The target is a putative pterin-4-alpha-carbinolamine dehydratase from Flavobacteriaceae. Its binding site comprises a largely hydrophobic helix face, a neighbouring strand and the adjoining loops.

Target sequence: MEKLTPSSIQERIQKLPGWTYNGNAIETQLKFKDFKEAFSVMTRIAFECEALNHHPDWKNVYNQLHIALNTHDVQGITDKDFALAHKIQDILSD

The starting minibinder had 85 residues: DVDFRALLARDDVTLEEIARQYRRPALSLMREYGGERYFSAEGVTAQAFVTRDDGQLYLVVEFTLRDRSGRVMVMENWFPLPDNQ

This is the structural model for those sequences.
């Protein structure tokens, strides 16, 4: 599993509306209609995490969800981080 | 369905009851989205507790999802509480 360069991260994150790179993680802040919708999305994300064997650093406060992804083993961003971010966007779009 | 504000205002509702009420929707969503491939119903538990973070009181509902290989994922959902009680 190979750590991505900052230029590669910037190129790939352009395909992920609402995500930013903070130098340590790619992250997004999501807002839902209510807690029920936030919880529903989190549950669907959890199933994708198990399928990918990759897990986010996240926090839900009522209808808001902050998600940060990095790969701790390499202290950086990898293809797994972007794979999960794209799955999250798929869940959000439908 | 569950009104968080109404539920949290009730003196007769225990933290165990709150956790049980949130476990039901989690199991329903698991079934709906095919999550039983990864988690059994008995591997999904919920706990609730109250904590304070940076002066704000929160109800925290913590779900533990144990997969079929024994790995555990924890989902914490933080709900702000009014601080006048």
């Amino acid at each position: 599993m190979e750590k991505l360069t900052p230029s590669s991260i910037q190129e790939r994150i352009q395909k992920l509306p609402g995500w930013t790179y903070n130098g340590n993680a790619i992250e997004t802040q999501l807002k839902f209609k209510d807690f029920k919708e936030a919880f529903s999305v989190m549950t669907r994300i959890a199933f994708e995490c198990e399928a990918l064997n990759h897990h986010p650093d996240w926090k839900n406060v009522y209808n808001q969800l902050h998600i940060a992804l990095n790969t701790h083993d390499v202290q950086g961003i990898t293809d797994k981080d972007f794979a999960l971010a794209h799955k999250i966007q798929d869940i959000l779009s439908d | 369905d569950v009104d968080f504000r109404a539920l949290l205002a009730r003196d007769d509702v225990t933290l165990e009851e709150i956790a049980r009420q949130y476990r039901r929707p989690a199991l329903s969503l698991m079934r709906e989205y095919g999550g039983e491939r990864y988690f059994s119903a008995e591997g999904v538990t919920a706990q609730a507790f109250v904590t304070r973070d940076d002066g704000q009181l929160y109800l925290v509902v913590e779900f533990t999802l144990r997969d079929r290989s024994g790995r555990v994922m924890v989902m914490e959902n933080w709900f702000p509480l009014p601080d006048n009680q």

All structures and binding outcomes described here were computed, and none was measured. In the starting model, the binder's second helix lay against target F35, F39 and F47, while its third strand made backbone hydrogen bonds with target N60 and Y62. Each candidate was built from, and compared with, the best design so far, and only improvements were carried forward.

The first mutation, R71→T, was predicted to be neutral. The arginine, on the binder's third strand, had only grazed target E50 and N53, so it probably had little to lose. The threonine variant could not be placed reliably.

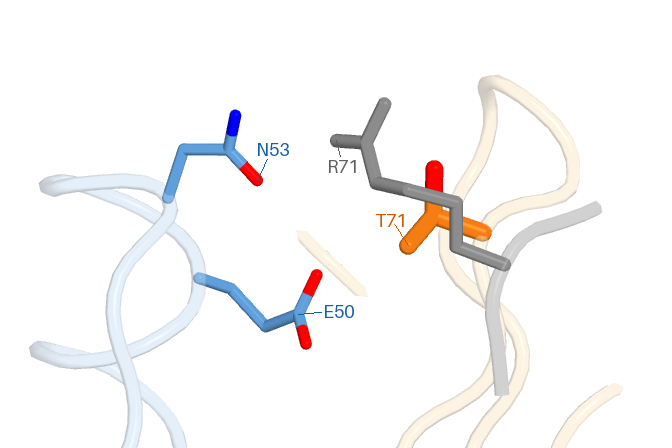
R71→T beside target E50 and N53, with the old side chain gray, the new one orange and target residues blue. Here and below, any dashes link polar atoms that lie close in one sampled model; the description keeps to bonds found in a majority of the models.

M75→N/N77→L was disfavored by the calculation. On the third strand, the methionine had packed against target M42 and W58, while the asparagine had touched target F35 and hydrogen-bonded to target N60. The new pose was uncertain. A polar group in a hydrophobic patch, or leucine's inability to make that hydrogen bond, could explain the decline.

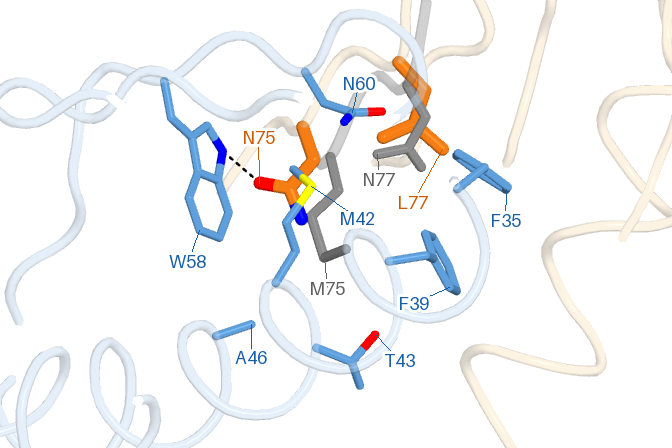
M75→N/N77→L among target F35, M42, W58 and N60.

With R5→D, the modelled interaction got much stronger. Arginine on the first helix had made no consistent contact, whereas aspartate hydrogen-bonded to target Y62. A short carboxylate is a good acceptor for a tyrosine hydroxyl, which may explain the gain. This candidate became the best design so far.

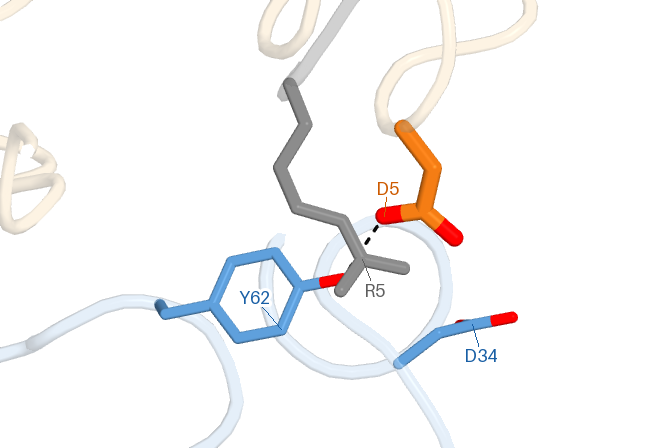
R5→D near target D34 and Y62, with the old binder superimposed on the new pose.

D67→K left the modelled interaction about as strong as before. The second-strand aspartate had sat near the like charge of target E50, and lysine formed a salt bridge with that glutamate. The contacts do not explain why better charge pairing brought no benefit, and the aspartate stayed.

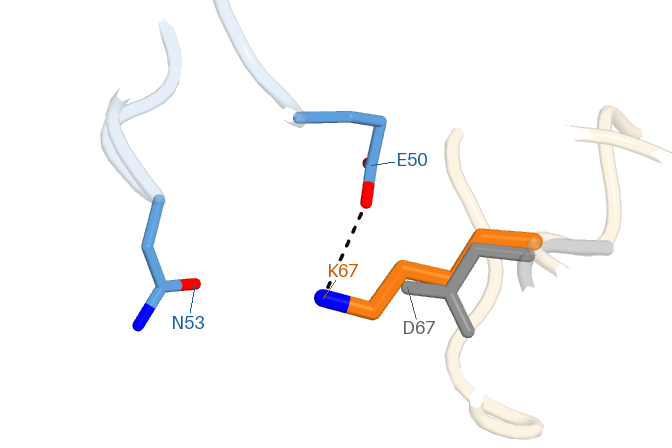
D67→K beside target E50 and N53.

A26→F was expected to enhance affinity greatly. Alanine on the second helix had reached only target F39, but phenylalanine spanned target F39, T43 and F47, probably filling space between the two aromatic rings. Binder P25 also gained contact with target F39, and binder D67 with target E50. The mutation was kept alongside R5→D.

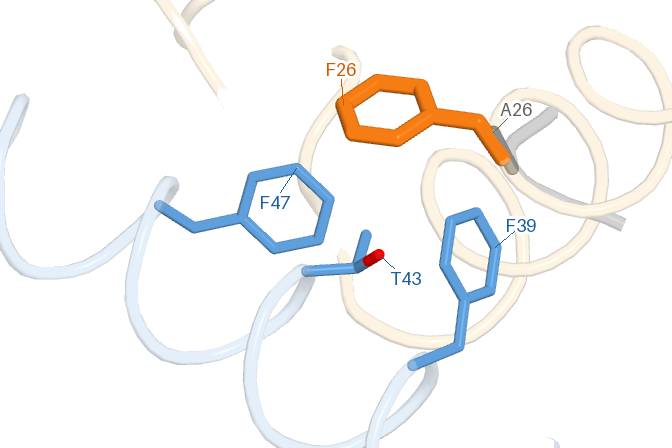
A26→F with target F39, T43 and F47.

The calculation was indifferent to P80→V. Proline on the third strand had rested against target V61, which valine scarcely reached, while binder D1 gained a salt bridge to target K36. Either these changes offset each other or neither mattered much.

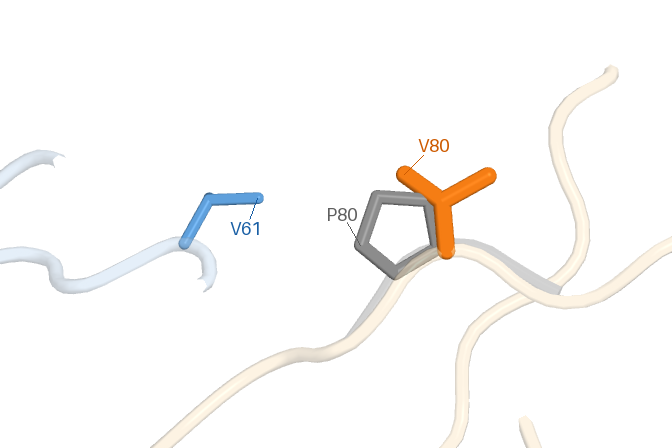
P80→V next to target V61.

Y58→H was predicted to be neutral. The second-strand tyrosine had only brushed target V61, and histidine found no consistent partner, as might be expected at the edge of an interface.

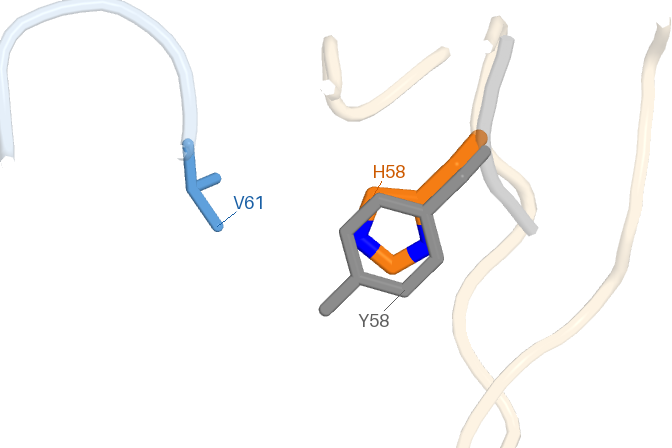
Y58→H near target V61.

After L29→N, predicted affinity was essentially unchanged. Leucine on the second helix had covered target F39, S40 and T43. Asparagine touched only the threonine but hydrogen-bonded to it, perhaps compensating for the lost hydrophobic packing.

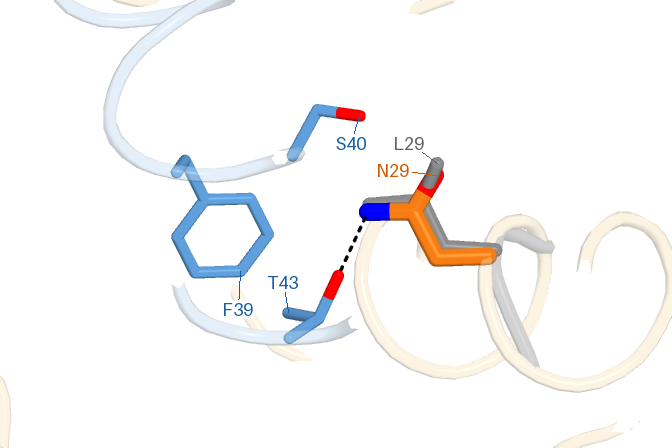
L29→N with target F39, S40 and T43.

The modelled interface improved with Y22→F/D67→A. On the second helix, phenylalanine kept the tyrosine's packing against target F35. Alanine still touched target E50 without presenting a like charge, and binder S69 gained a hydrogen bond to that glutamate. Relieving repulsion or shedding a hydroxyl beside a hydrophobic ring could have helped, although D67→K had removed the same repulsion without benefit. Neither mutation can be credited alone, and both were carried forward.

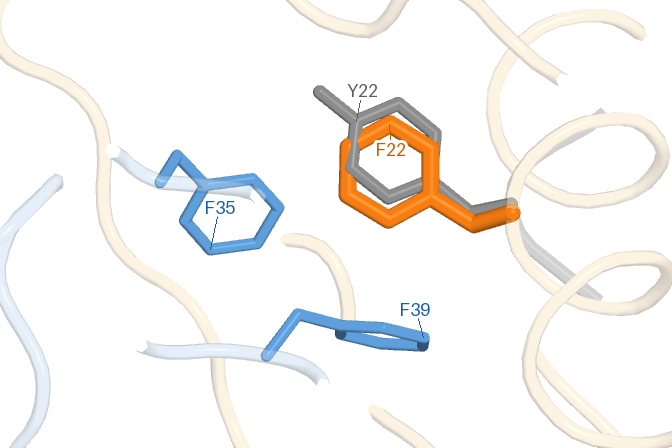
Y22→F beside target F35 and F39.

P25→G made little difference to the calculation. Glycine on the second helix gave up most of the proline's contact with target F39. Binder F4 also lost contact with target K36, and binder M75 with target T43, suggesting that these contacts were dispensable.

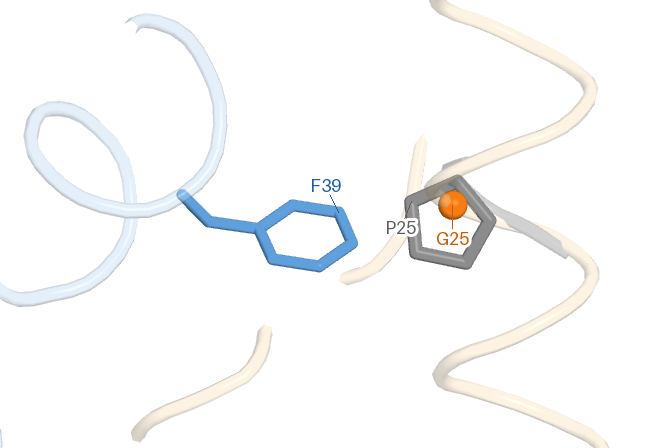
P25→G next to target F39.

S69→R/W78→T was neither favored nor disfavored by the calculation. Arginine in the loop lost the serine's hydrogen bond to target E50. On the third strand, threonine gave up the tryptophan's packing against target V61, but preserved the backbone pairing with target N60 and Y62 and added a hydrogen bond to the former's backbone. Strand pairing uses main-chain atoms, which probably explains the tolerance there.

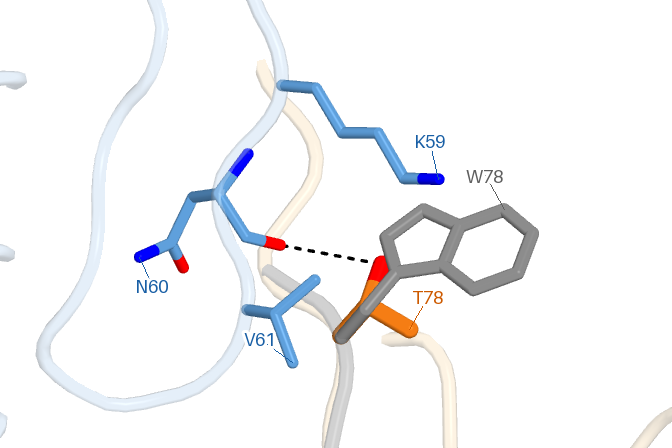
W78→T alongside target K59, N60 and V61.

F39→W/M73→I was expected to reduce affinity. In the binder's loop, tryptophan kept the contacts with target F47 and E50 and added target A46, while binder Y38 lost contact with target F47. On the third strand, methionine had reached target A46, C49, H55 and W58, but isoleucine retained only C49 and H55 of these. The shorter, branched side chain may have fitted this pocket poorly, or the larger ring may have disturbed its neighbour.

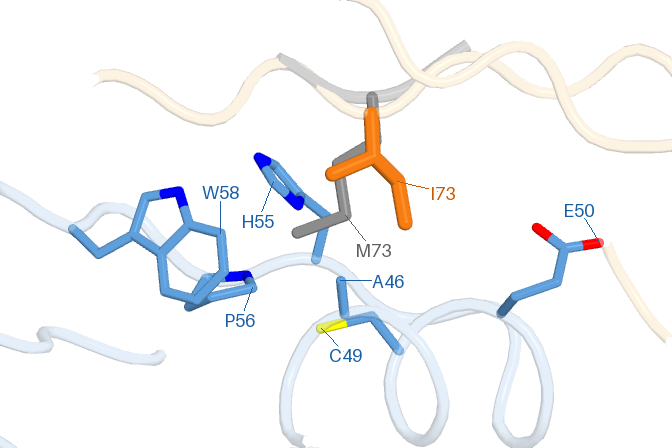
M73→I among target A46, C49, H55 and W58.

R71→E was predicted to be neutral. By this stage, the arginine formed a salt bridge with target E50 and a hydrogen bond with target N53, whereas glutamate hardly touched either. The lost contacts do not account for this outcome, though it echoed that of R71→T.

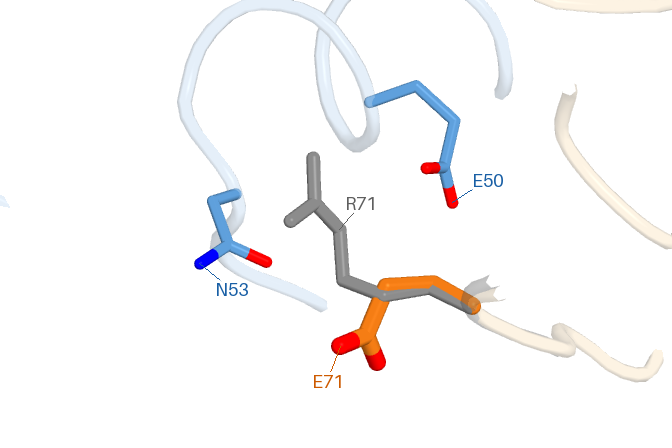
R71→E beside target E50 and N53.

With F4→W/F22→N, the modelled interaction got weaker. Phenylalanine on the first helix had contacted target F35, K36 and F39, and tryptophan kept only the first. Asparagine at binder position 22 merely skimmed target F35 and F39, replacing a ring that had packed against the former. Thinner hydrophobic cover was a plausible cause, despite new contacts from binder D1 to target K36 and binder N77 to target F39, but either mutation could have been responsible.

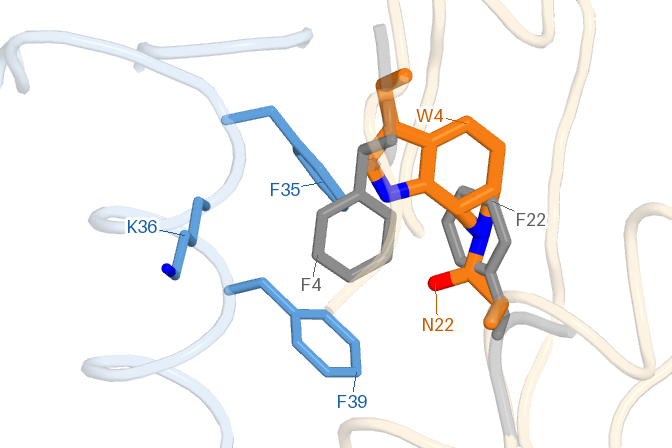
F4→W/F22→N around target F35, K36 and F39.

The modelled interface deteriorated sharply with L29→F/F39→S. Phenylalanine at binder position 29 touched the same residues as leucine, but serine in the loop lost the packing against target F47 and E50. Nearby contacts shifted too: binder Y38 left target A51, and binder A67 and S69 left target E50, while binder R37 and M73 met that glutamate and binder L65 met target F47. Losing the loop's aromatic ring seems the likelier cause, although it was not tested alone.

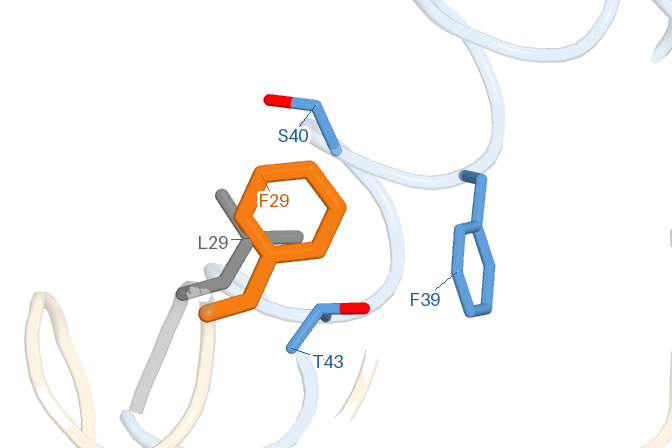
L29→F with target F39, S40 and T43.

W78→N was not expected to change affinity. Asparagine maintained the backbone pairing and the contact with target V61, adding a hydrogen bond to the backbone of target N60. As with threonine, a large side chain appeared unnecessary here.

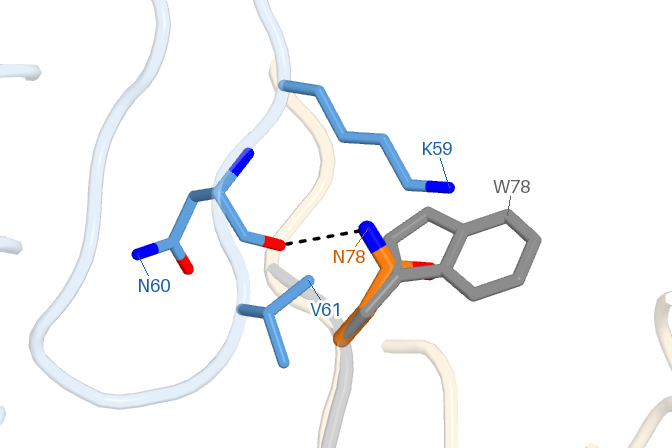
W78→N alongside target K59, N60 and V61.

The modelled interaction held steady with F63→Y/M75→V. Tyrosine on the second strand lay against target F39 as phenylalanine had. Valine kept the methionine's contact with target W58 but lost target F39, M42 and T43. A smaller hydrophobic residue thus seemed sufficient at binder position 75, at least in this pairing.

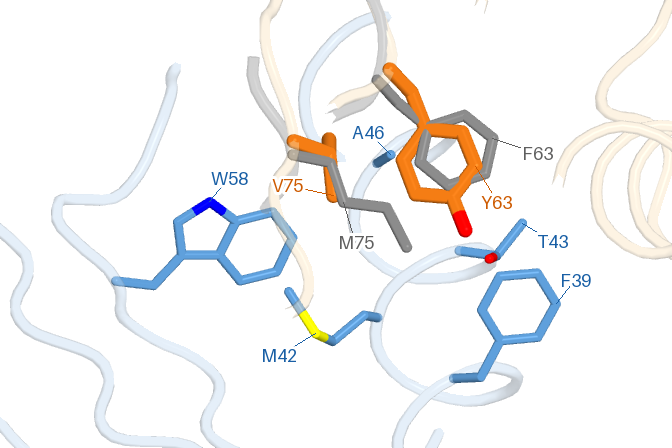
F63→Y/M75→V among target F39, M42, T43 and W58.

P25→V/Y58→M was predicted to be neutral. Valine preserved the proline's nonpolar contact with target F39, and methionine stayed as marginal to target V61 as tyrosine had been. Binder N77 also reached target F39, to no evident advantage.

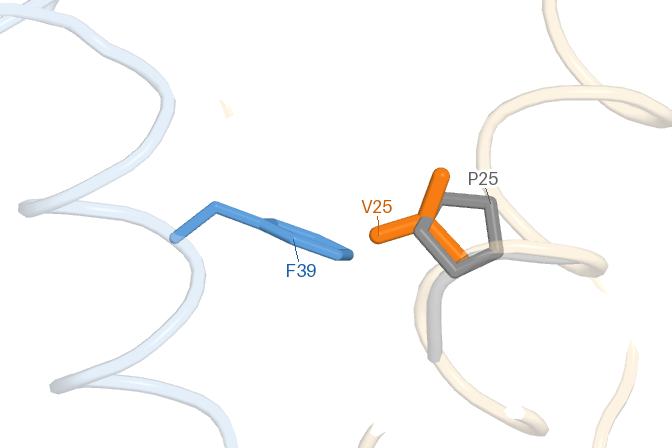
P25→V next to target F39.

F63→H left predicted affinity about the same. Histidine took over the phenylalanine's packing against target F39, suggesting, as tyrosine had, that this position accepted a more polar ring.

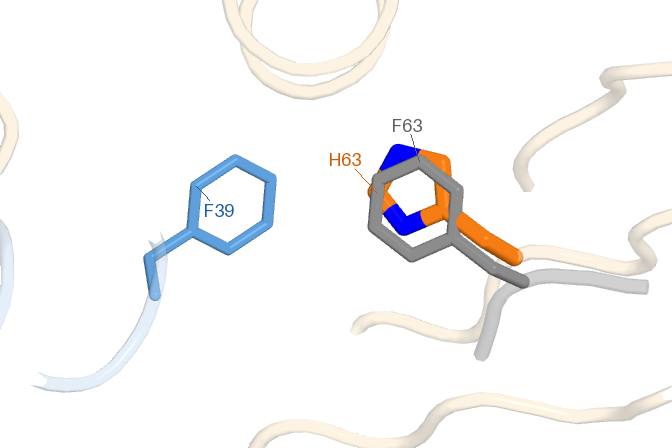
F63→H beside target F39.

The best design overall carried R5→D/Y22→F/A26→F/D67→A. The calculation strongly favored it over the start, and its interface was predicted with confidence.

Final sequence: DVDFDALLARDDVTLEEIARQFRRPFLSLMREYGGERYFSAEGVTAQAFVTRDDGQLYLVVEFTLRARSGRVMVMENWFPLPDNQ

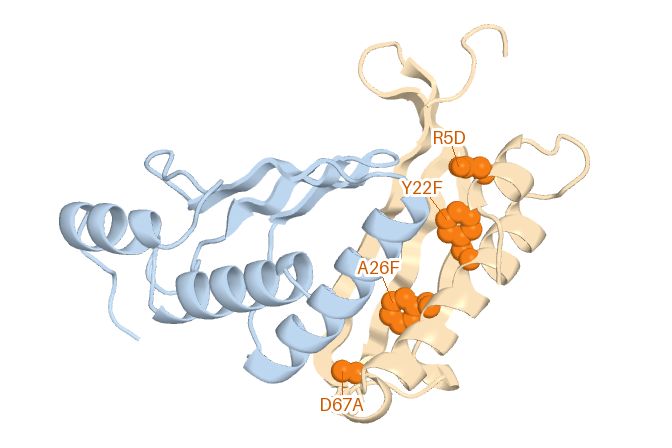
The final complex, with the target pale blue, the binder pale orange and side chains that differ from the start shown as orange spheres.

Taken together, the predictions favored a binder that covered target F35, F39 and F47 with aromatic side chains, here phenylalanines at binder positions 4, 22, 26 and 39. The clearest individual evidence supported phenylalanine at binder position 26, spanning the target helix face, and aspartate at position 5, accepting a hydrogen bond from target Y62. Alanine at binder position 67, facing target E50, was favored together with Y22→F.

Along the binder's third strand, the preferred model placed methionine at 73 and a hydrophobic residue at 75 against target W58, with asparagine at 77 bonded to target N60. Position 78 supplied backbone pairing with varied side chains, and salt bridges to target E50 offered no predicted advantage. The paired mutations suggested what to avoid, without isolating causes: small polar residues in place of the rings at binder positions 22 and 39, tryptophan at 4 or 39, a shorter branched residue at 73, and reversal of the hydrophobic and polar roles at 75 and 77.